The binder covers a largely hydrophobic surface of a DUF4252 domain-containing protein from Bacteroidota, formed by the face of a β-sheet and the helices beside it, with several acidic residues along one side.

Target sequence: MKKLIVILLALLPMLSMAQESQLNTLFEKYSGKEGYTSVYITSYMFDLFAKISDKSDPDLKNLTKSIKGIKILTVSKQLGNEMHQSFYNEIQKALPTNLYNDFMIVKEGTEEIVFKVRESNGKIVEFVMIVKDPNEPVLLFFEGDINLNQIAKMSKTMNVKGFEHLEKVEEEKNK

The starting design is a 64-residue helical minibinder: DDEEEEEIKQLMVVIAKLIGPASPGDEEVEEEFKEVLELAENNDDVSEVLKALKRLIVEVARKR

A model of the two together, with the target as the first chain:
Amino acid sequence: MKKLIVILLALLPMLSMAQESQLNTLFEKYSGKEGYTSVYITSYMFDLFAKISDKSDPDLKNLTKSIKGIKILTVSKQLGNEMHQSFYNEIQKALPTNLYNDFMIVKEGTEEIVFKVRESNGKIVEFVMIVKDPNEPVLLFFEGDINLNQIAKMSKTMNVKGFEHLEKVEEEKNK
Amino acid sequence: DDEEEEEIKQLMVVIAKLIGPASPGDEEVEEEFKEVLELAENNDDVSEVLKALKRLIVEVARKR
Repeated sequence: MKKLIVILLALLPMLSMAQESQLNTLFEKYSGKEGYTSVYITSYMFDLFAKISDKSDPDLKNLTKSIKGIKILTVSKQLGNEMHQSFYNEIQKALPTNLYNDFMIVKEGTEEIVFKVRESNGKIVEFVMIVKDPNEPVLLFFEGDINLNQIAKMSKTMNVKGFEHLEKVEEEKNK
Repeated sequence: DDEEEEEIKQLMVVIAKLIGPASPGDEEVEEEFKEVLELAENNDDVSEVLKALKRLIVEVARKR
């Protein structure tokens, strides 16, 4: 009894670490580093944008309250292909395949754009966009508490039928 | 298929709306933001919308 409880308690920190994005450590590592440009768009910026925007989509506004902000890393082409490959390798190490699913991969010429998501209980808790471009590597990611119903509501507000598929997935899980 | 492509384009629009205002008054950022929206509305080719979104992200990052 006591040994089983100790094992369960030891597992809790591992689950907590797995829920946190390892890309945050990568972002901090490269913030301020020469040859890298880091951008952090905070939730305060979203509130400011809502005041500047001529029209505000209420569902988009609710989405921005559900995310912690957006982090972007770009890499100077002057660093060369070796440093670009090292950057991609570090990203891959931060995105274990047991936690992240490929949402979409777009290949065009020498460019590849990979979208990955991490889901928990029907919500997207992390979204990642990786641009593999010989000239302008880009990493964009954000964390939040975005459920599939919020995305489906945006589809209905924007009159987009594609998000109906996401609603059907949510309904199947509840059965 | 058409439903999946529309879903992807709408996701690209959401990303554009989240990042585009980071540089208010910047003509290049505003042009790329408008292009993402226009292509998503009028273009069946997801690849063209994604190219515009990539340009927007790069322009936002360059203005740091």

Its first and third helices lie against the target. All structures and binding outcomes here are computed predictions, and none comes from an experiment. Each variant is built on, and compared with, the working design, meaning the best one so far.

L18M is predicted to improve binding. In the first helix, binder Leu18 touches target Phe46, Ile67 and Ile70. Methionine keeps Phe46 and Ile70 and trades Ile67 for target Leu63 and Phe142, suggesting that a longer, flexible chain reaches further into this hydrophobic patch. The mutation enters the working design.

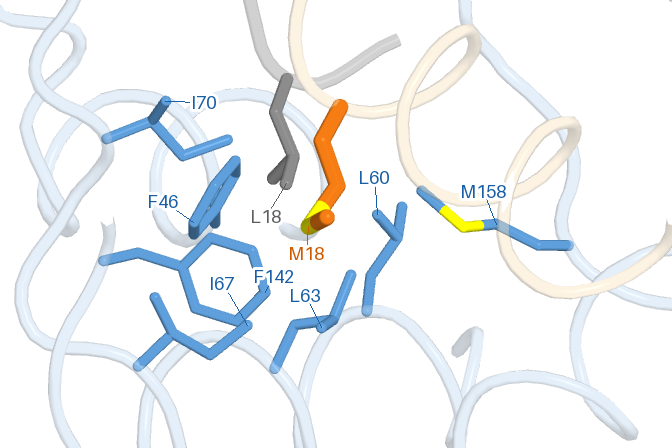
L18M, with the old side chain gray, the new one orange, and target residues including Phe46, Leu63 and Phe142 blue. These views use one predicted model apiece and draw its polar contacts as dashes; the description keeps to bonds found in a majority of the models.

S47A/V58Q/A61L is predicted to impair binding and is dropped. In the third helix, Ala47 sits closer to target Val106, Gln58 adds hydrogen bonds to target Asp133 and the Glu136 backbone, and Leu61 extends beyond target Thr74 to Ile72 and Val138. Binder Ile8 and Ile15 lose target Met104 and Phe127, respectively, which may outweigh those gains.

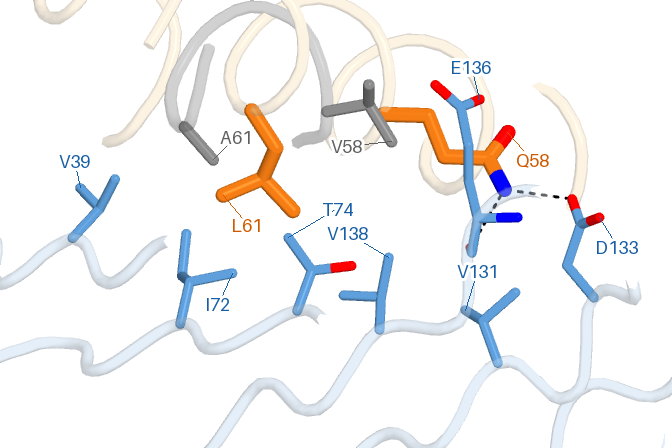
A61L and V58Q near target Thr74, Asp133, Glu136 and Val138.

For V14F, the predicted effect is damaging, so valine stays. Binder Val14 rests against target Ile151, Met154 and Ser155. The ring keeps Ile151 but otherwise meets target Leu63, Ile67 and Met158. Binder Met18 loses target Leu63 and Phe142, so the two side chains may compete for space.

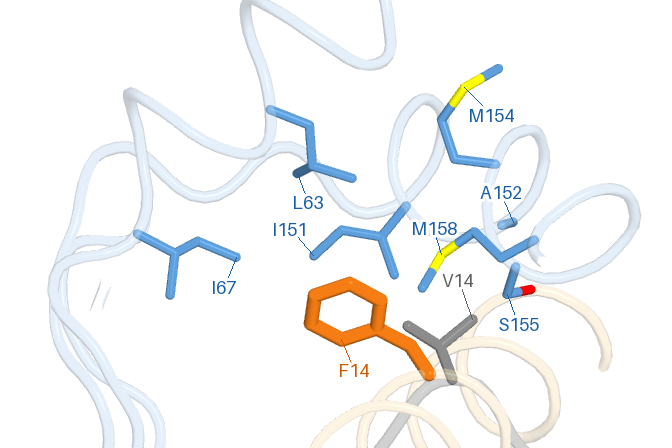
V14F among target Leu63, Ile67, Ile151 and Met154.

E7A/L37H/V46M is predicted to impair binding and is set aside. In the second helix, Leu37 lies against target Glu167, whereas histidine only grazes Asn159 and Leu166. Met46 loosens valine's contact with target Met104, and binder position 7 remains peripheral. The binder also moves, so no single cause stands out.

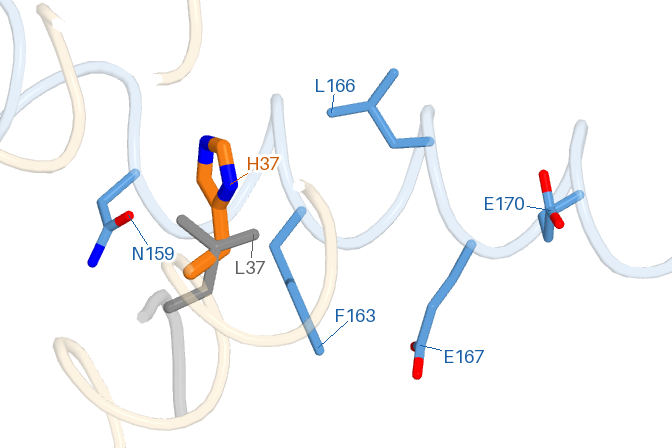
L37H beside target Asn159, Leu166 and Glu167.

A61L alone is predicted to be severely damaging and is not kept. Where alanine touches target Thr74, leucine also reaches Val39 and Ile72. Meanwhile binder Val14, Met18 and Ile19 lose target Met154, Phe142 and Ile70, respectively. In this background, added bulk on the third helix seems to unsettle the first.

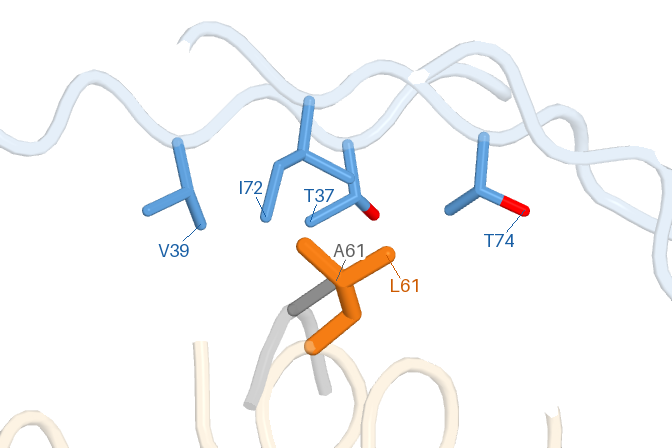
A61L with target Thr37, Val39, Ile72 and Thr74.

With L50F/A61T/R64E, predicted binding is greatly impaired, and the working design stands. Binder Leu50 contacts target Val106, Ile113 and Phe115; phenylalanine keeps only Ile113 and turns to Met129 and Val131. Thr61 still meets target Thr74, but Glu64 gives up arginine's contact with target Val39. Crowding at position 50 is plausible, though not isolated here.

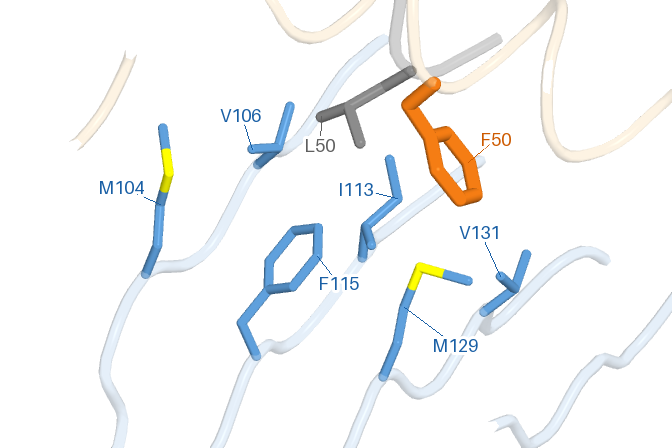
L50F among target Val106, Ile113, Phe115 and Met129.

I19V/N42K/R62K is predicted to be damaging and is discarded. The shorter Val19 keeps target Ile41 and exchanges Ile70 for Ile72, while binder positions 42 and 62 form no lasting contact before or after. The binder repositions and its first helix loses contacts with target Leu148 and Ser155, a possible source of the setback.

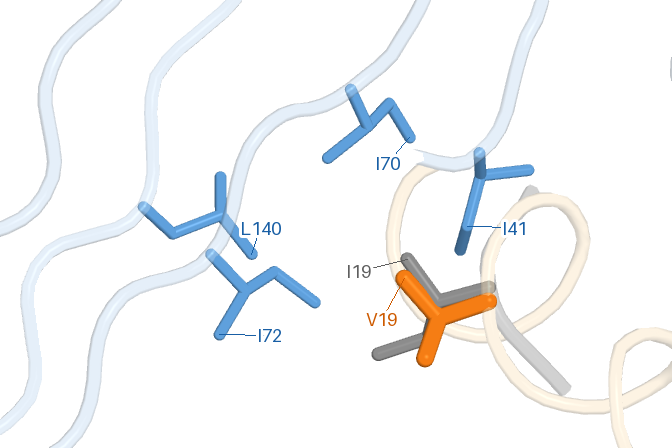
I19V near target Ile41, Ile70, Ile72 and Leu140.

I8T/M12F/V46A is predicted to be advantageous. Binder Met12 only brushes target Met104 and Phe115, while Phe12 lies firmly against both. Thr8 and Ala46 release their predecessors' contacts with Met104, and the binder settles differently. An aromatic ring plausibly suits this nonpolar stretch of sheet, but the credit belongs to the set, which is carried forward.

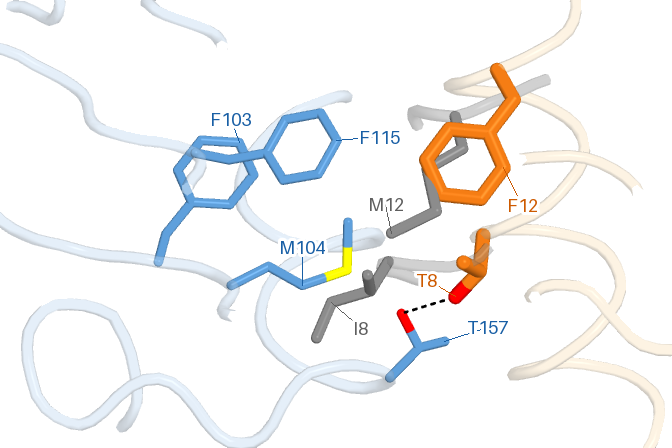
M12F and I8T beside target Phe103, Met104 and Phe115.

T8I/M18L/G20S/L50A brings a predicted improvement in binding and becomes the working design. Restored Ile8 meets target Phe103, Leu18 keeps target Phe46 and Ile70 but not Thr64 or Phe142, and Ser20 stays off the target, as glycine does. Ala50 retains only target Phe115, yet the binder moves and its Ser47 and Lys51 gain target Val106 and Glu108. A smaller residue 50 may let the third helix sit closer.

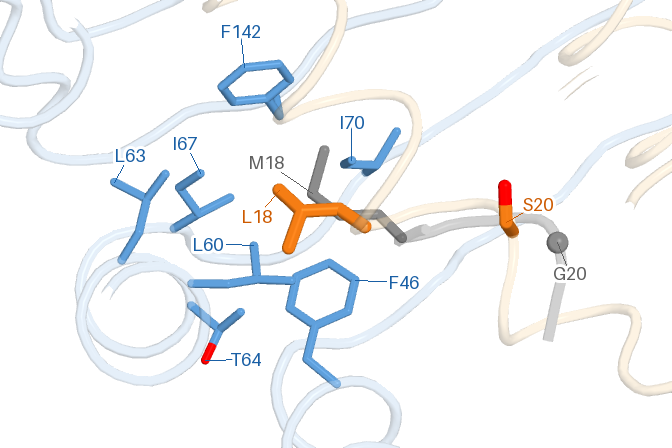
M18L and G20S with target Phe46, Thr64, Ile70 and Phe142.

Q10H/I15M/I57V/V60L is predicted to impair binding and is dropped. Binder Gln10 hydrogen-bonds to target Ser155, whereas histidine leans on Met158 instead. Met15 adds target Leu140, Val57 keeps isoleucine's partners, and Leu60 scarcely reaches the target. The lost hydrogen bond may matter, as may the separation of binder Leu53 from target Met129.

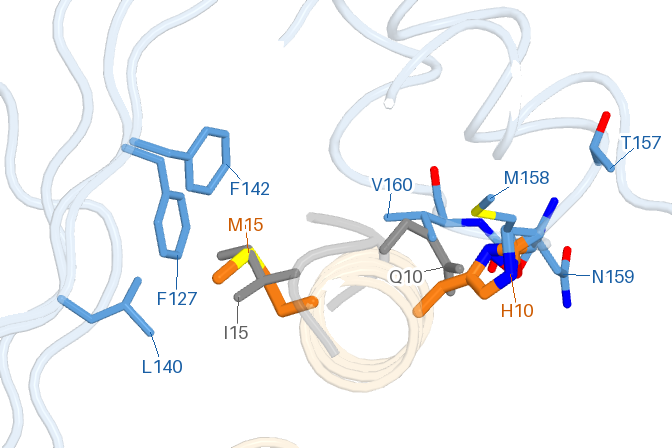
Q10H and I15M near target Phe127, Leu140, Phe142 and Met158.

P21L/V58Q is predicted to improve binding, and both mutations are kept. Binder Pro21 touches only target Phe49, while leucine also covers Met45 and Phe46. Valine merely rests on target Glu136; Gln58 hydrogen-bonds to that residue's backbone and to target Asp133. Each seems matched to its surroundings, nonpolar helix or polar loop, although neither is tested alone.

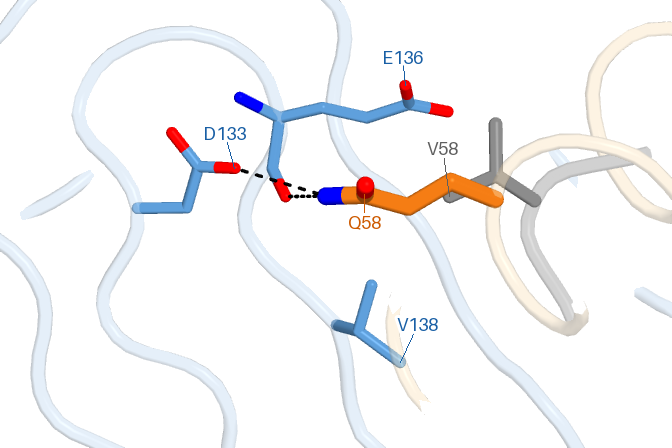
V58Q beside target Asp133, Glu136 and Val138.

The prediction for L18A/K51A/Q58H/A61L is impaired binding, so it is set aside. Ala18 keeps target Phe46 but loses Ile70 and Met158, Ala51 cannot form lysine's salt bridge with target Glu108, and His58 lacks glutamine's hydrogen bonds. Leu61 adds target Ile72 and Val138, apparently without making up for these losses.

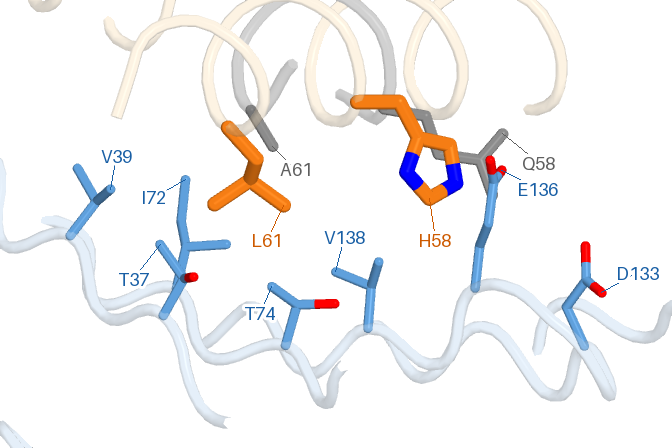
A61L and Q58H with target Ile72, Thr74, Asp133 and Glu136.

V14F/E32K is predicted to be tolerated, with no clear gain, and is not adopted. Phe14 leaves valine's partners, target Ile151, Met154, Ser155 and Met158, for Leu63 and Ile67. Binder position 32 stays away from the interface. The ring may be easier to accommodate now that binder residue 18 is leucine, though other positions have changed too.

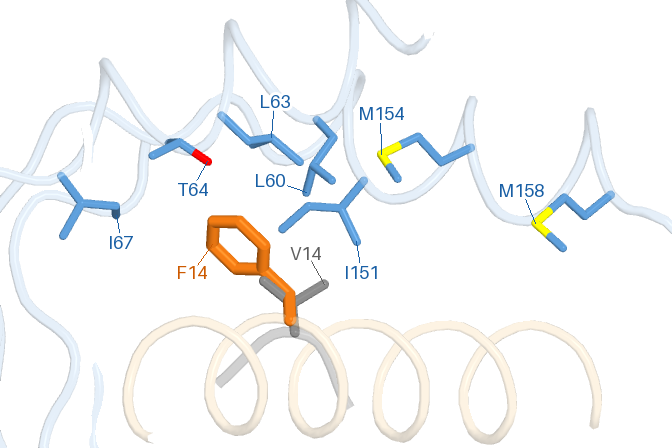
V14F near target Leu63, Ile67, Ile151 and Met158.

S47A/A61L leaves predicted binding about the same, and the working design stands. Ala47 touches target Val106 as serine does, and Leu61 adds target Ile72 and Val138 to Thr74. Binder Ile19 trades target Ile70 for Leu140. The earlier heavy cost of Leu61 therefore seems to depend on the surrounding sequence.

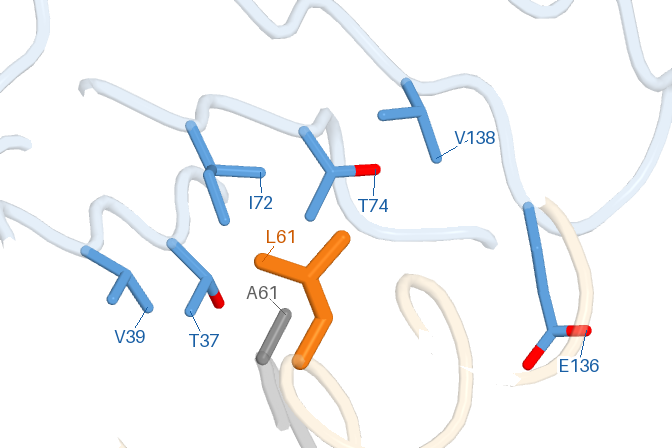
A61L beside target Ile72, Thr74 and Val138.

K17H/A22T/E41Q is predicted to be damaging and is discarded. His17 keeps target Met158 but exchanges Phe49 for Gly162, and binder position 41 stays marginal. Thr22 adds target Met45 to Ile41 while binder Leu21 loses Met45, so the new contact may come at a neighbour's expense.

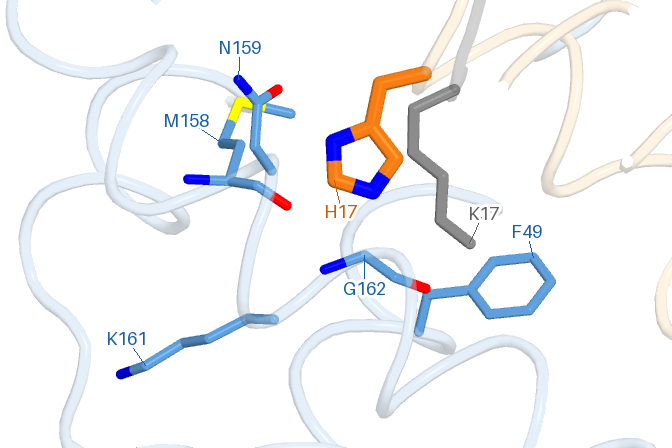
K17H with target Phe49, Met158 and Gly162.

I8T/V14F/I19S/S47A is predicted to be neutral and is not carried forward. Thr8 and Ala47 retain target Phe103 and Val106, respectively, and Phe14 again moves to target Leu63 and Ile67. Ser19 only skims target Ile41, Ile70 and Ile72, which isoleucine contacts well. The contacts do not explain why this costs so little.

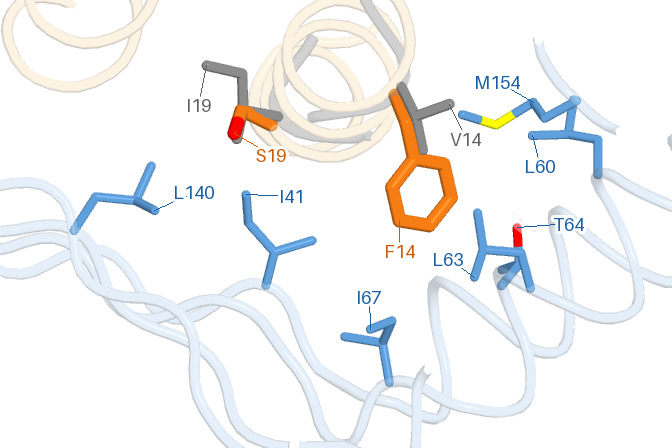
V14F and I19S among target Ile41, Leu63, Ile67 and Leu140.

The best design overall is the one produced by P21L/V58Q. It differs from the start by M12F/G20S/P21L/V46A/L50A/V58Q, is predicted to bind far better, and has a confidently modelled interface.

Final sequence: DDEEEEEIKQLFVVIAKLISLASPGDEEVEEEFKEVLELAENNDDASEVAKALKRLIQEVARKR

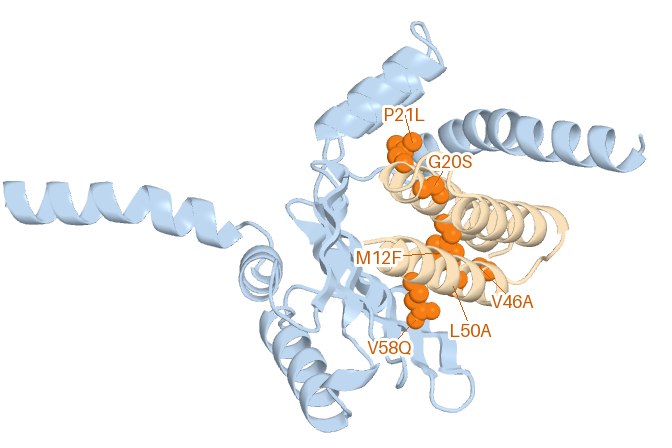
The final complex, with the target pale blue, the binder pale orange and side chains that differ from the start as orange spheres.

The predictions favor a first helix with a broad hydrophobic face. Binder Ile8, Leu11, Phe12 and Ile15 cover the target's sheet around Phe103, Met104, Phe115 and Phe127. Val14 meets the target helix bearing Ile151, Leu18 and Leu21 gather around target Phe46, and Ile19 reaches target Ile41. At the edge, binder Gln10 supplies a hydrogen bond to target Ser155.

On the third helix, they favor a small residue at 50 and aliphatic residues at 53 and 57, over target Met129. The target's acidic residues are best met by bases and hydrogen-bond donors: binder Lys51, Lys54 and Arg62 pair with target Glu108, Glu111 and Glu136, and binder Gln58 bonds to target Asp133. Most of these preferences rest on combined mutations.

Variants that put a ring at binder position 50, or remove the polar contacts at 10, 51 and 58, fare worse in the predictions. Extra bulk at 14 or 61 is also best avoided: it creates new contacts, but is predicted to be tolerated at best and damaging in some backgrounds.